Client: The target is Group-specific protein from Planococcaceae, possibly just one domain of it.

Target sequence: MGQLLQLNEAQLEGMIREELRQRLNHLEHRHTFWDLPELERQTCMSRSFILDQFFYDDRFKKIRFKIGAKWYMPAKETEEFLLTWLRERQER

Starting minibinder: SRELVRAIRRVLRVLGRIRSKRPLEEAIREFARRFVRAGYTPQQIMRAVRRNPELRRMYKPLPDAFDAVLDAVDELSQ

Structure prediction before any mutation:
Amino acid sequence: MGQLLQLNEAQLEGMIREELRQRLNHLEHRHTFWDLPELERQTCMSRSFILDQFFYDDRFKKIRFKIGAKWYMPAKETEEFLLTWLRERQER
Amino acid sequence: SRELVRAIRRVLRVLGRIRSKRPLEEAIREFARRFVRAGYTPQQIMRAVRRNPELRRMYKPLPDAFDAVLDAVDELSQ
Repeated sequence: MGQLLQLNEAQLEGMIREELRQRLNHLEHRHTFWDLPELERQTCMSRSFILDQFFYDDRFKKIRFKIGAKWYMPAKETEEFLLTWLRERQER
Repeated sequence: SRELVRAIRRVLRVLGRIRSKRPLEEAIREFARRFVRAGYTPQQIMRAVRRNPELRRMYKPLPDAFDAVLDAVDELSQ
């Protein structure tokens, strides 16, 4: 009984540590800024859909910025905008 | 519209043939001016591409050049 309880505790701690490590590794690999290919990956939207639908929306133009010939956007503000934009589209 | 589709096809065909930077930049600006004069927005242009299988195929290998046209249309329309 005591040996089984110690094993279960060590197994639970190990499982929690592994889950935490995996979540931290995921967070460490999240980009603070997205380029357009990353926006496609994060949203599961095609480039043509993005450009057709919201890329030139006045609110999104204030979020995105250009460095050289490439567009970038902050991940957090982009996610917040898209949640709002999608809700508006759903209510149409 | 048929006119917009024909214009986009011409743009994509020309952009696909240009091999040097300065002629490409000049073409981008010129095409953007034509779209603005005709009253098209970047969204209208891209919607036409998205809805046309031929235009989608022509767009796929050169999205950076075509998107520069859309950006110029947007800039000139402000």

Consultant: Every structure and binding outcome here is a computed prediction, not an experimental measurement.

Client: The binder's Gln78, in a loop, grazes the target's Lys61. What does Gln78Glu do?

Consultant: Computed binding is essentially unchanged. Glu78 forms a salt bridge with Lys61, but an exposed pair at the end of the chain may add little. The starting design remains the reference.

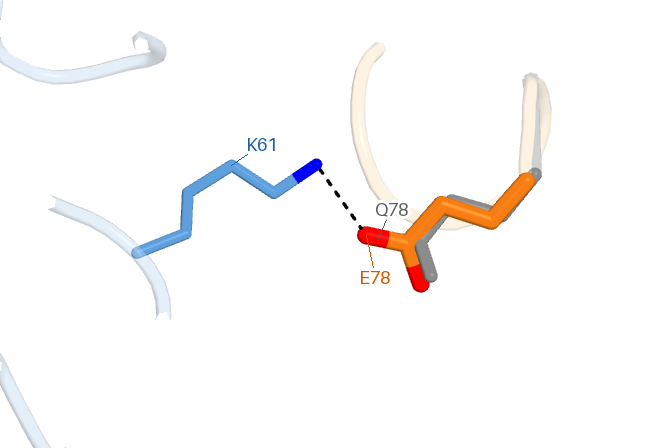
Gln78Glu near Lys61, with the old side chain gray, the new one orange and target residues blue. In every panel, a dashed line is a polar contact in that particular model; a bond that most other predictions lack is treated as absent in the text.

Client: Met46, in the binder's helix 3, rests against the target's Ser48, Leu51 and Asp52. What about Met46Ile?

Consultant: That swap is expected to enhance affinity, and the design becomes the reference. Ile46 has the same neighbors, so the contacts alone don't explain the gain. A stiffer, branched side chain may fit this spot more snugly.

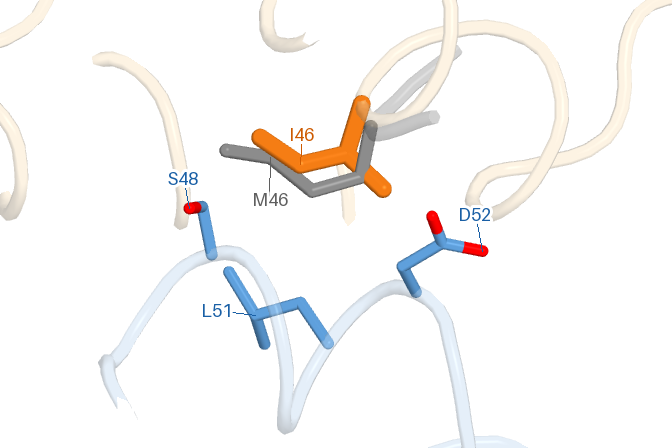
Met46Ile with the target's Ser48, Leu51 and Asp52.

Client: In helix 5, the binder's Asp67 makes a salt bridge with the target's Arg47. How does Asp67Pro fare?

Consultant: Computed binding goes down sharply, and no reliable bound arrangement emerges. Proline lacks the backbone hydrogen that a helix needs, so it probably distorts helix 5. Asp67 stays.

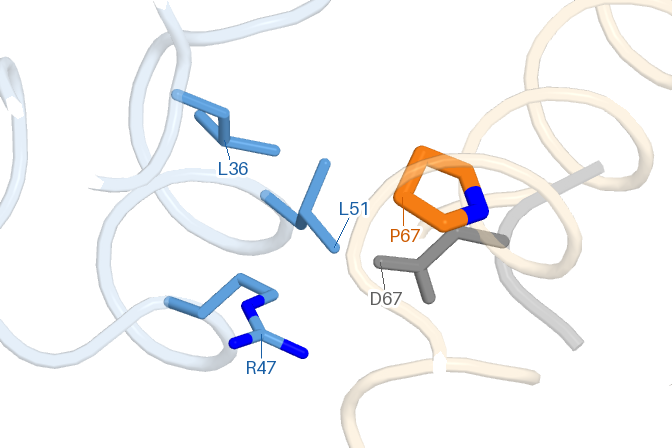
Asp67Pro with the target's Leu36, Arg47 and Leu51.

Client: Further along that helix, Asp71 hydrogen-bonds to the target's Tyr56 and Trp71 and lies against the tryptophan. And Asp71Tyr?

Consultant: It is expected to reduce affinity, so the reference stands. Tyr71 meets the target's Phe55 and Trp71 but loses the hydrogen bonds. Elsewhere, the binder's Gln43 bonds to the backbone of target Asp52, and its Asp67 reaches target Leu51, while its Pro63 eases off target Arg47. The added packing apparently can't replace aspartate's polar contacts.

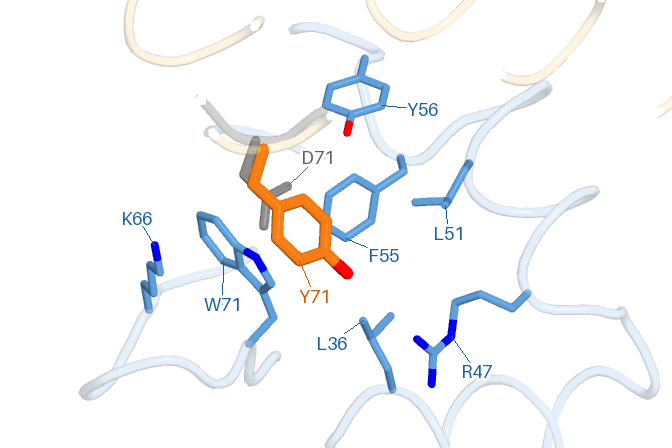
Asp71Tyr among target residues including Phe55, Tyr56, Lys66 and Trp71.

Client: The binder's Asp74, also in helix 5, touches the target's Tyr56 and pairs with its Lys61. What happens with Asp74Pro?

Consultant: Computed binding goes down steeply, leaving the complex uncertain. Proline removes the negative charge and likely bends the helix as well. The swap is dropped.

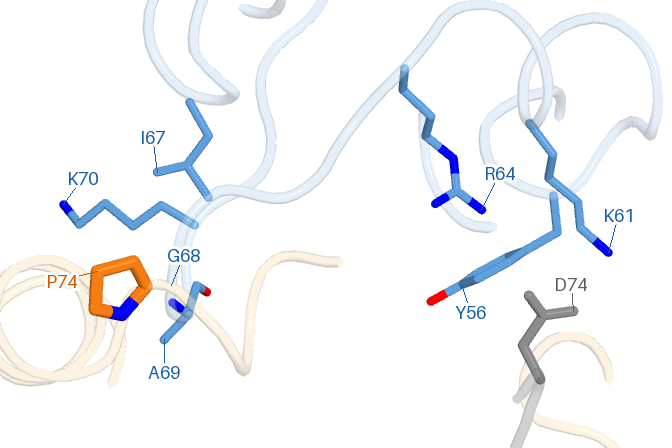
Asp74Pro overlaid on the reference pose, near the target's Tyr56, Lys61 and Arg64.

Client: Arg56, in the binder's helix 4, has no lasting contact with the target. What does Arg56Met do?

Consultant: Computed binding goes up, making this the reference. Met56 only brushes the target's Ser48, but the binder's Arg50 gains a hydrogen bond to that serine, and its Asp71 gains a salt bridge with target Lys66. The benefit may be indirect, with neighboring side chains settling better.

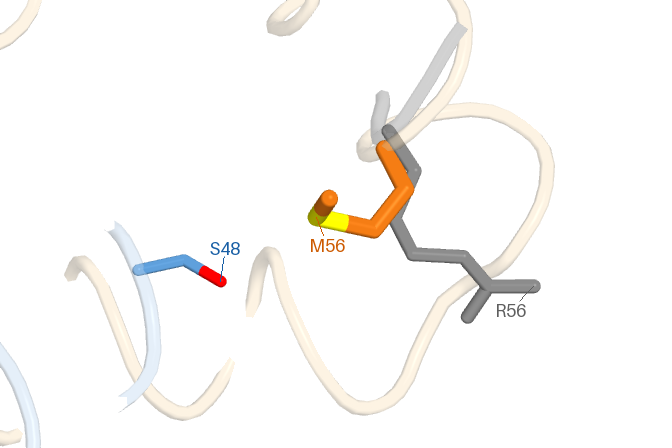
Arg56Met beside the target's Ser48.

Client: Back to the binder's Asp74, against the target's Tyr56 and Lys61. What about Asp74Glu?

Consultant: This is expected to enhance affinity and is carried forward. Glu74 still touches Tyr56, but its salt bridge is now with the target's Arg64, presumably thanks to its longer reach. The binder's Gln43 trades contact with Tyr56 for a hydrogen bond to the backbone of target Asp52. Binder Pro63 and Leu70 loosen against target Arg47 and Tyr56, respectively.

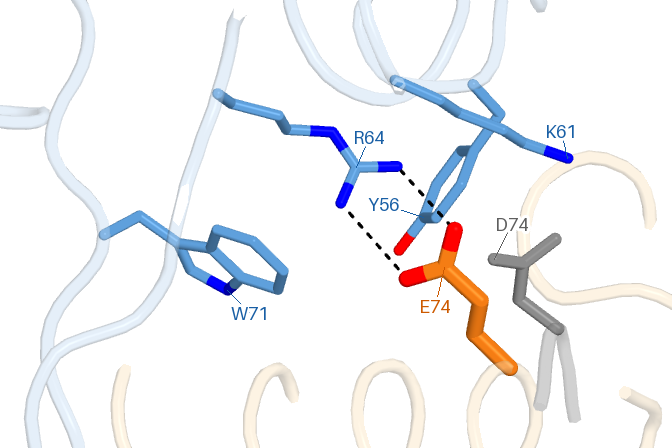
Asp74Glu with the target's Tyr56, Lys61, Arg64 and Trp71.

Client: With Glu74 now meeting the target's Tyr56 and Arg64, how does Glu74Arg compare?

Consultant: A large drop in affinity is expected, with no dependable placement of the binder. Arginine probably repels the target's Lys61 and Arg64. Glu74 stays.

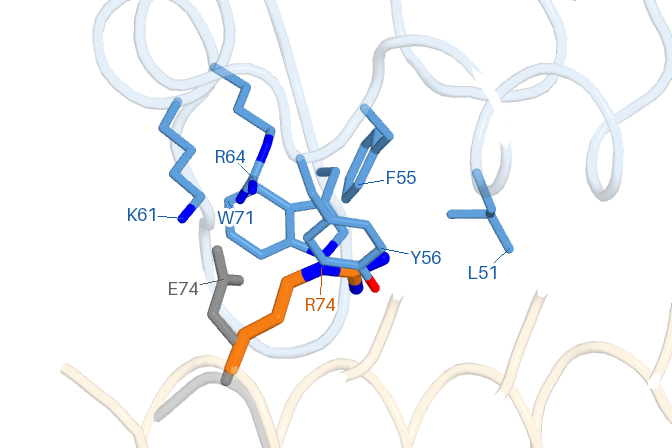
Glu74Arg overlaid on the reference pose, near the target's Tyr56, Lys61 and Arg64.

Client: The binder's Pro63, in helix 5, makes only glancing contact with the target's Arg47. And Pro63Leu?

Consultant: Computed binding goes far down, and the binding mode becomes unclear. So light a contact doesn't explain that. Proline may instead shape the start of the helix, and the reference keeps it.

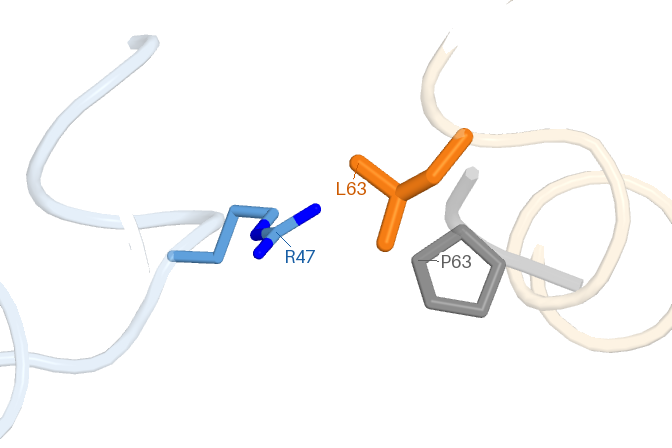
Pro63Leu beside the target's Arg47.

Client: The binder's Ile46 sits against the target's Ser48, Leu51 and Asp52. What does Ile46Arg do?

Consultant: It is expected to reduce affinity greatly, and the model finds no convincing complex. Despite the nearby Asp52, a long charged side chain probably fits poorly beside Leu51, where methionine and isoleucine both sit. Ile46 stays.

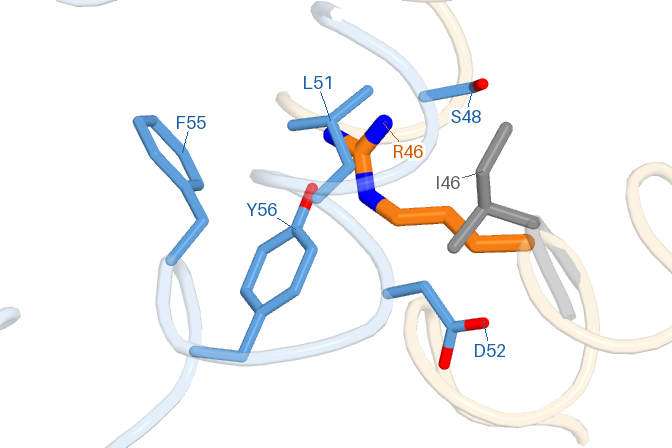
Ile46Arg overlaid on the reference pose, near the target's Ser48, Leu51 and Asp52.

Client: Arg50, in the binder's helix 3, lies across the target's Ser48, Phe49 and Asp52, hydrogen-bonding to the serine and forming a salt bridge with the aspartate. What about Arg50Met?

Consultant: Down goes computed binding, by a wide margin. Met50 still touches Ser48 and Asp52, but both polar links and the Phe49 contact vanish. Arginine's charged tip seems to be what counts, so it is retained.

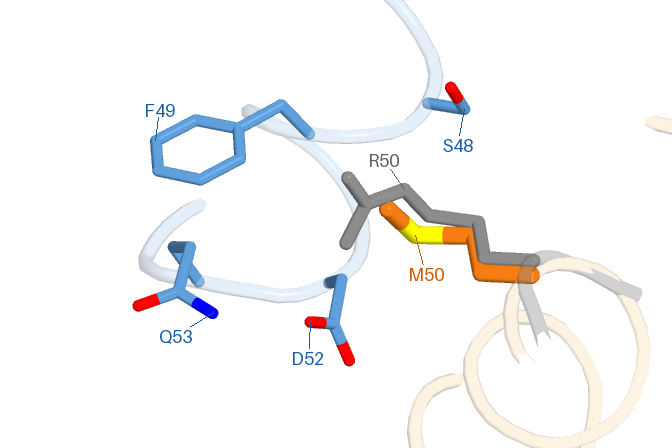
Arg50Met with the target's Ser48, Phe49, Asp52 and Gln53.

Client: Again the binder's Glu74, touching the target's Tyr56 and paired with its Arg64: how does Glu74Leu fare?

Consultant: It is expected to reduce affinity severely, with no trustworthy pose, and is set aside. Leucine could lie against a tyrosine but can't form a salt bridge. Together with the other swaps here, that suggests negative charge matters.

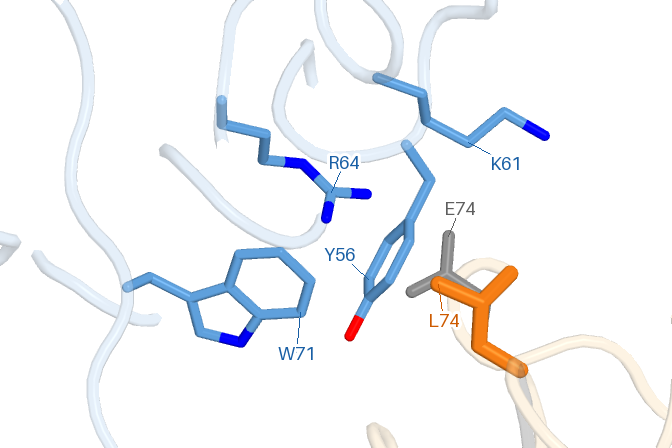
Glu74Leu with the target's Tyr56, Lys61, Arg64 and Trp71.

Client: The binder's Asp71 now pairs with the target's Lys66, besides touching and hydrogen-bonding to its Trp71. And Asp71Lys?

Consultant: Computed binding goes down heavily, and the docking is unresolved. Reversing the charge likely turns attraction to Lys66 into repulsion. Asp71 stays.

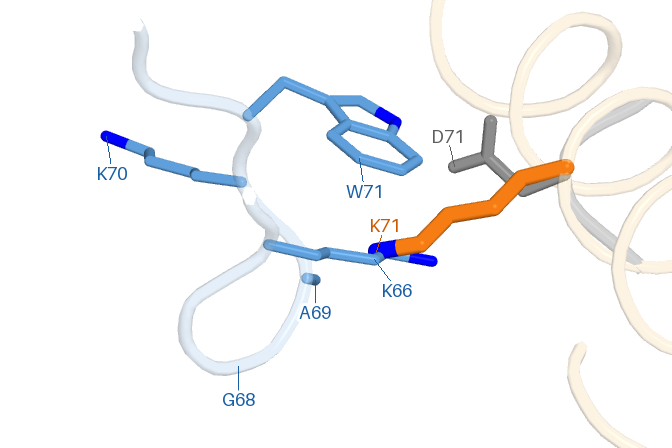
Asp71Lys overlaid on the reference pose, near the target's Lys66 and Trp71.

Client: Leu70, in the binder's helix 5, skims the target's Leu51 and Tyr56. What happens with Leu70Tyr?

Consultant: The swap is expected to reduce affinity drastically, and no firm interface is predicted. The larger ring may crowd the target or disturb the binder's own packing, though the contacts can't settle which. The reference holds.

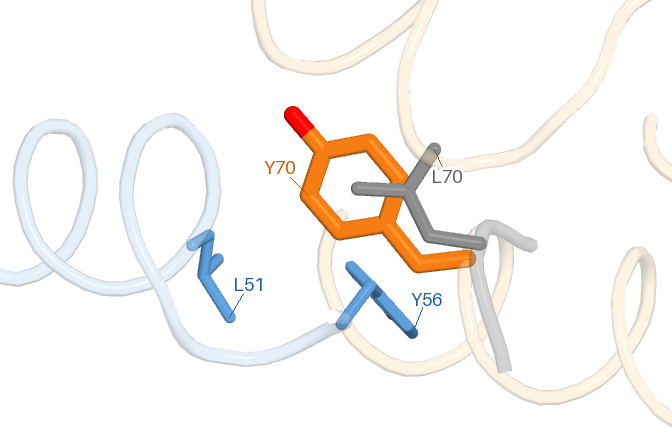
Leu70Tyr with the target's Leu51 and Tyr56.

Client: Pro42, in the binder's helix 3, leans on the target's Tyr56. What about Pro42Leu?

Consultant: Computed binding goes a long way down, with the binder's position left in doubt. Proline's compact ring probably suits both the aromatic neighbor and the helix's first turn, so it stays.

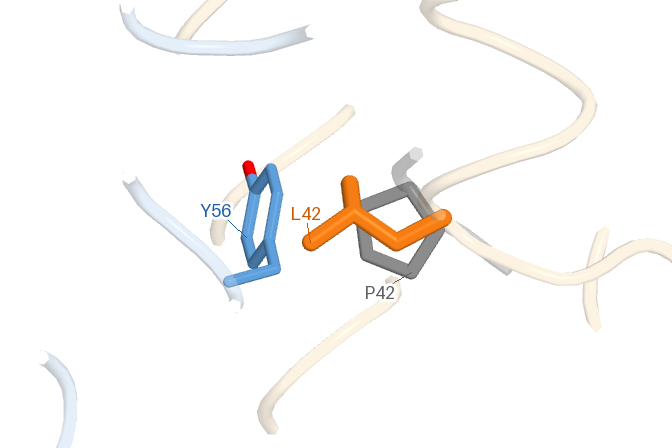
Pro42Leu overlaid on the reference pose, beside the target's Tyr56.

Client: Returning to the binder's Asp67 and its salt bridge with the target's Arg47, what does Asp67Met do?

Consultant: It is expected to enhance affinity, and becomes the reference. Met67 gives up the bridge and nestles against the target's Leu36, Leu51 and Phe55, while the binder's Tyr59 gains contact with target Ser48. Covering that hydrophobic patch seems worth more than the charge pair, and unlike proline, methionine suits a helix.

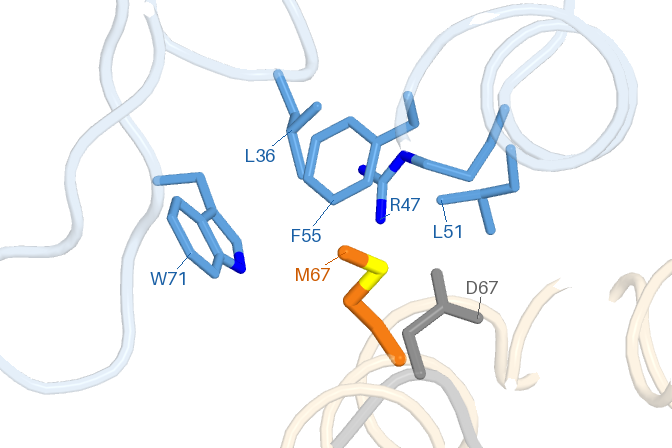
Asp67Met among target residues including Leu36, Arg47, Leu51 and Phe55.

Client: Which design is best overall?

Consultant: The one carrying Met46Ile + Arg56Met + Asp67Met + Asp74Glu. Its computed binding is far above the starting design's, and its interface is predicted with confidence.

Final sequence: SRELVRAIRRVLRVLGRIRSKRPLEEAIREFARRFVRAGYTPQQIIRAVRRNPELMRMYKPLPDAFMAVLDAVEELSQ

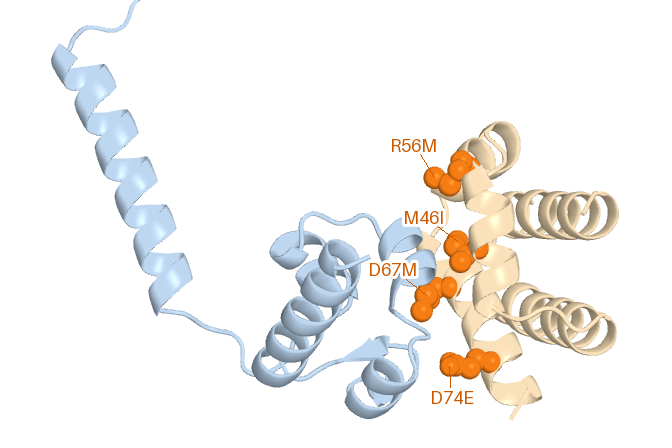
The final complex, with the target pale blue, the binder pale orange and side chains that differ from the start as orange spheres.

Client: So what does this target want from a binder?

Consultant: The predictions favor an interface carried by helices 3 and 5, with nonpolar packing flanked by matched charges. Binder position 46 prefers isoleucine against the target's Leu51, and 67 prefers methionine against its Leu36, Leu51 and Phe55. Binder Arg50 supplies positive charge to target Asp52, joined by binder Arg47, which is not varied here. Acidic side chains suit binder positions 71 and 74: aspartate for the target's Lys66 and Trp71, and glutamate for its Arg64. At the edge, binder position 56 does better with methionine than arginine.

The predictions also favor keeping the binder's Pro42, Pro63 and Leu70 over the bulkier replacements tried. They argue against proline at 67 or 74, positive charge at 46, 71 or 74, and giving up the charge at 50, 71 or 74 for packing alone.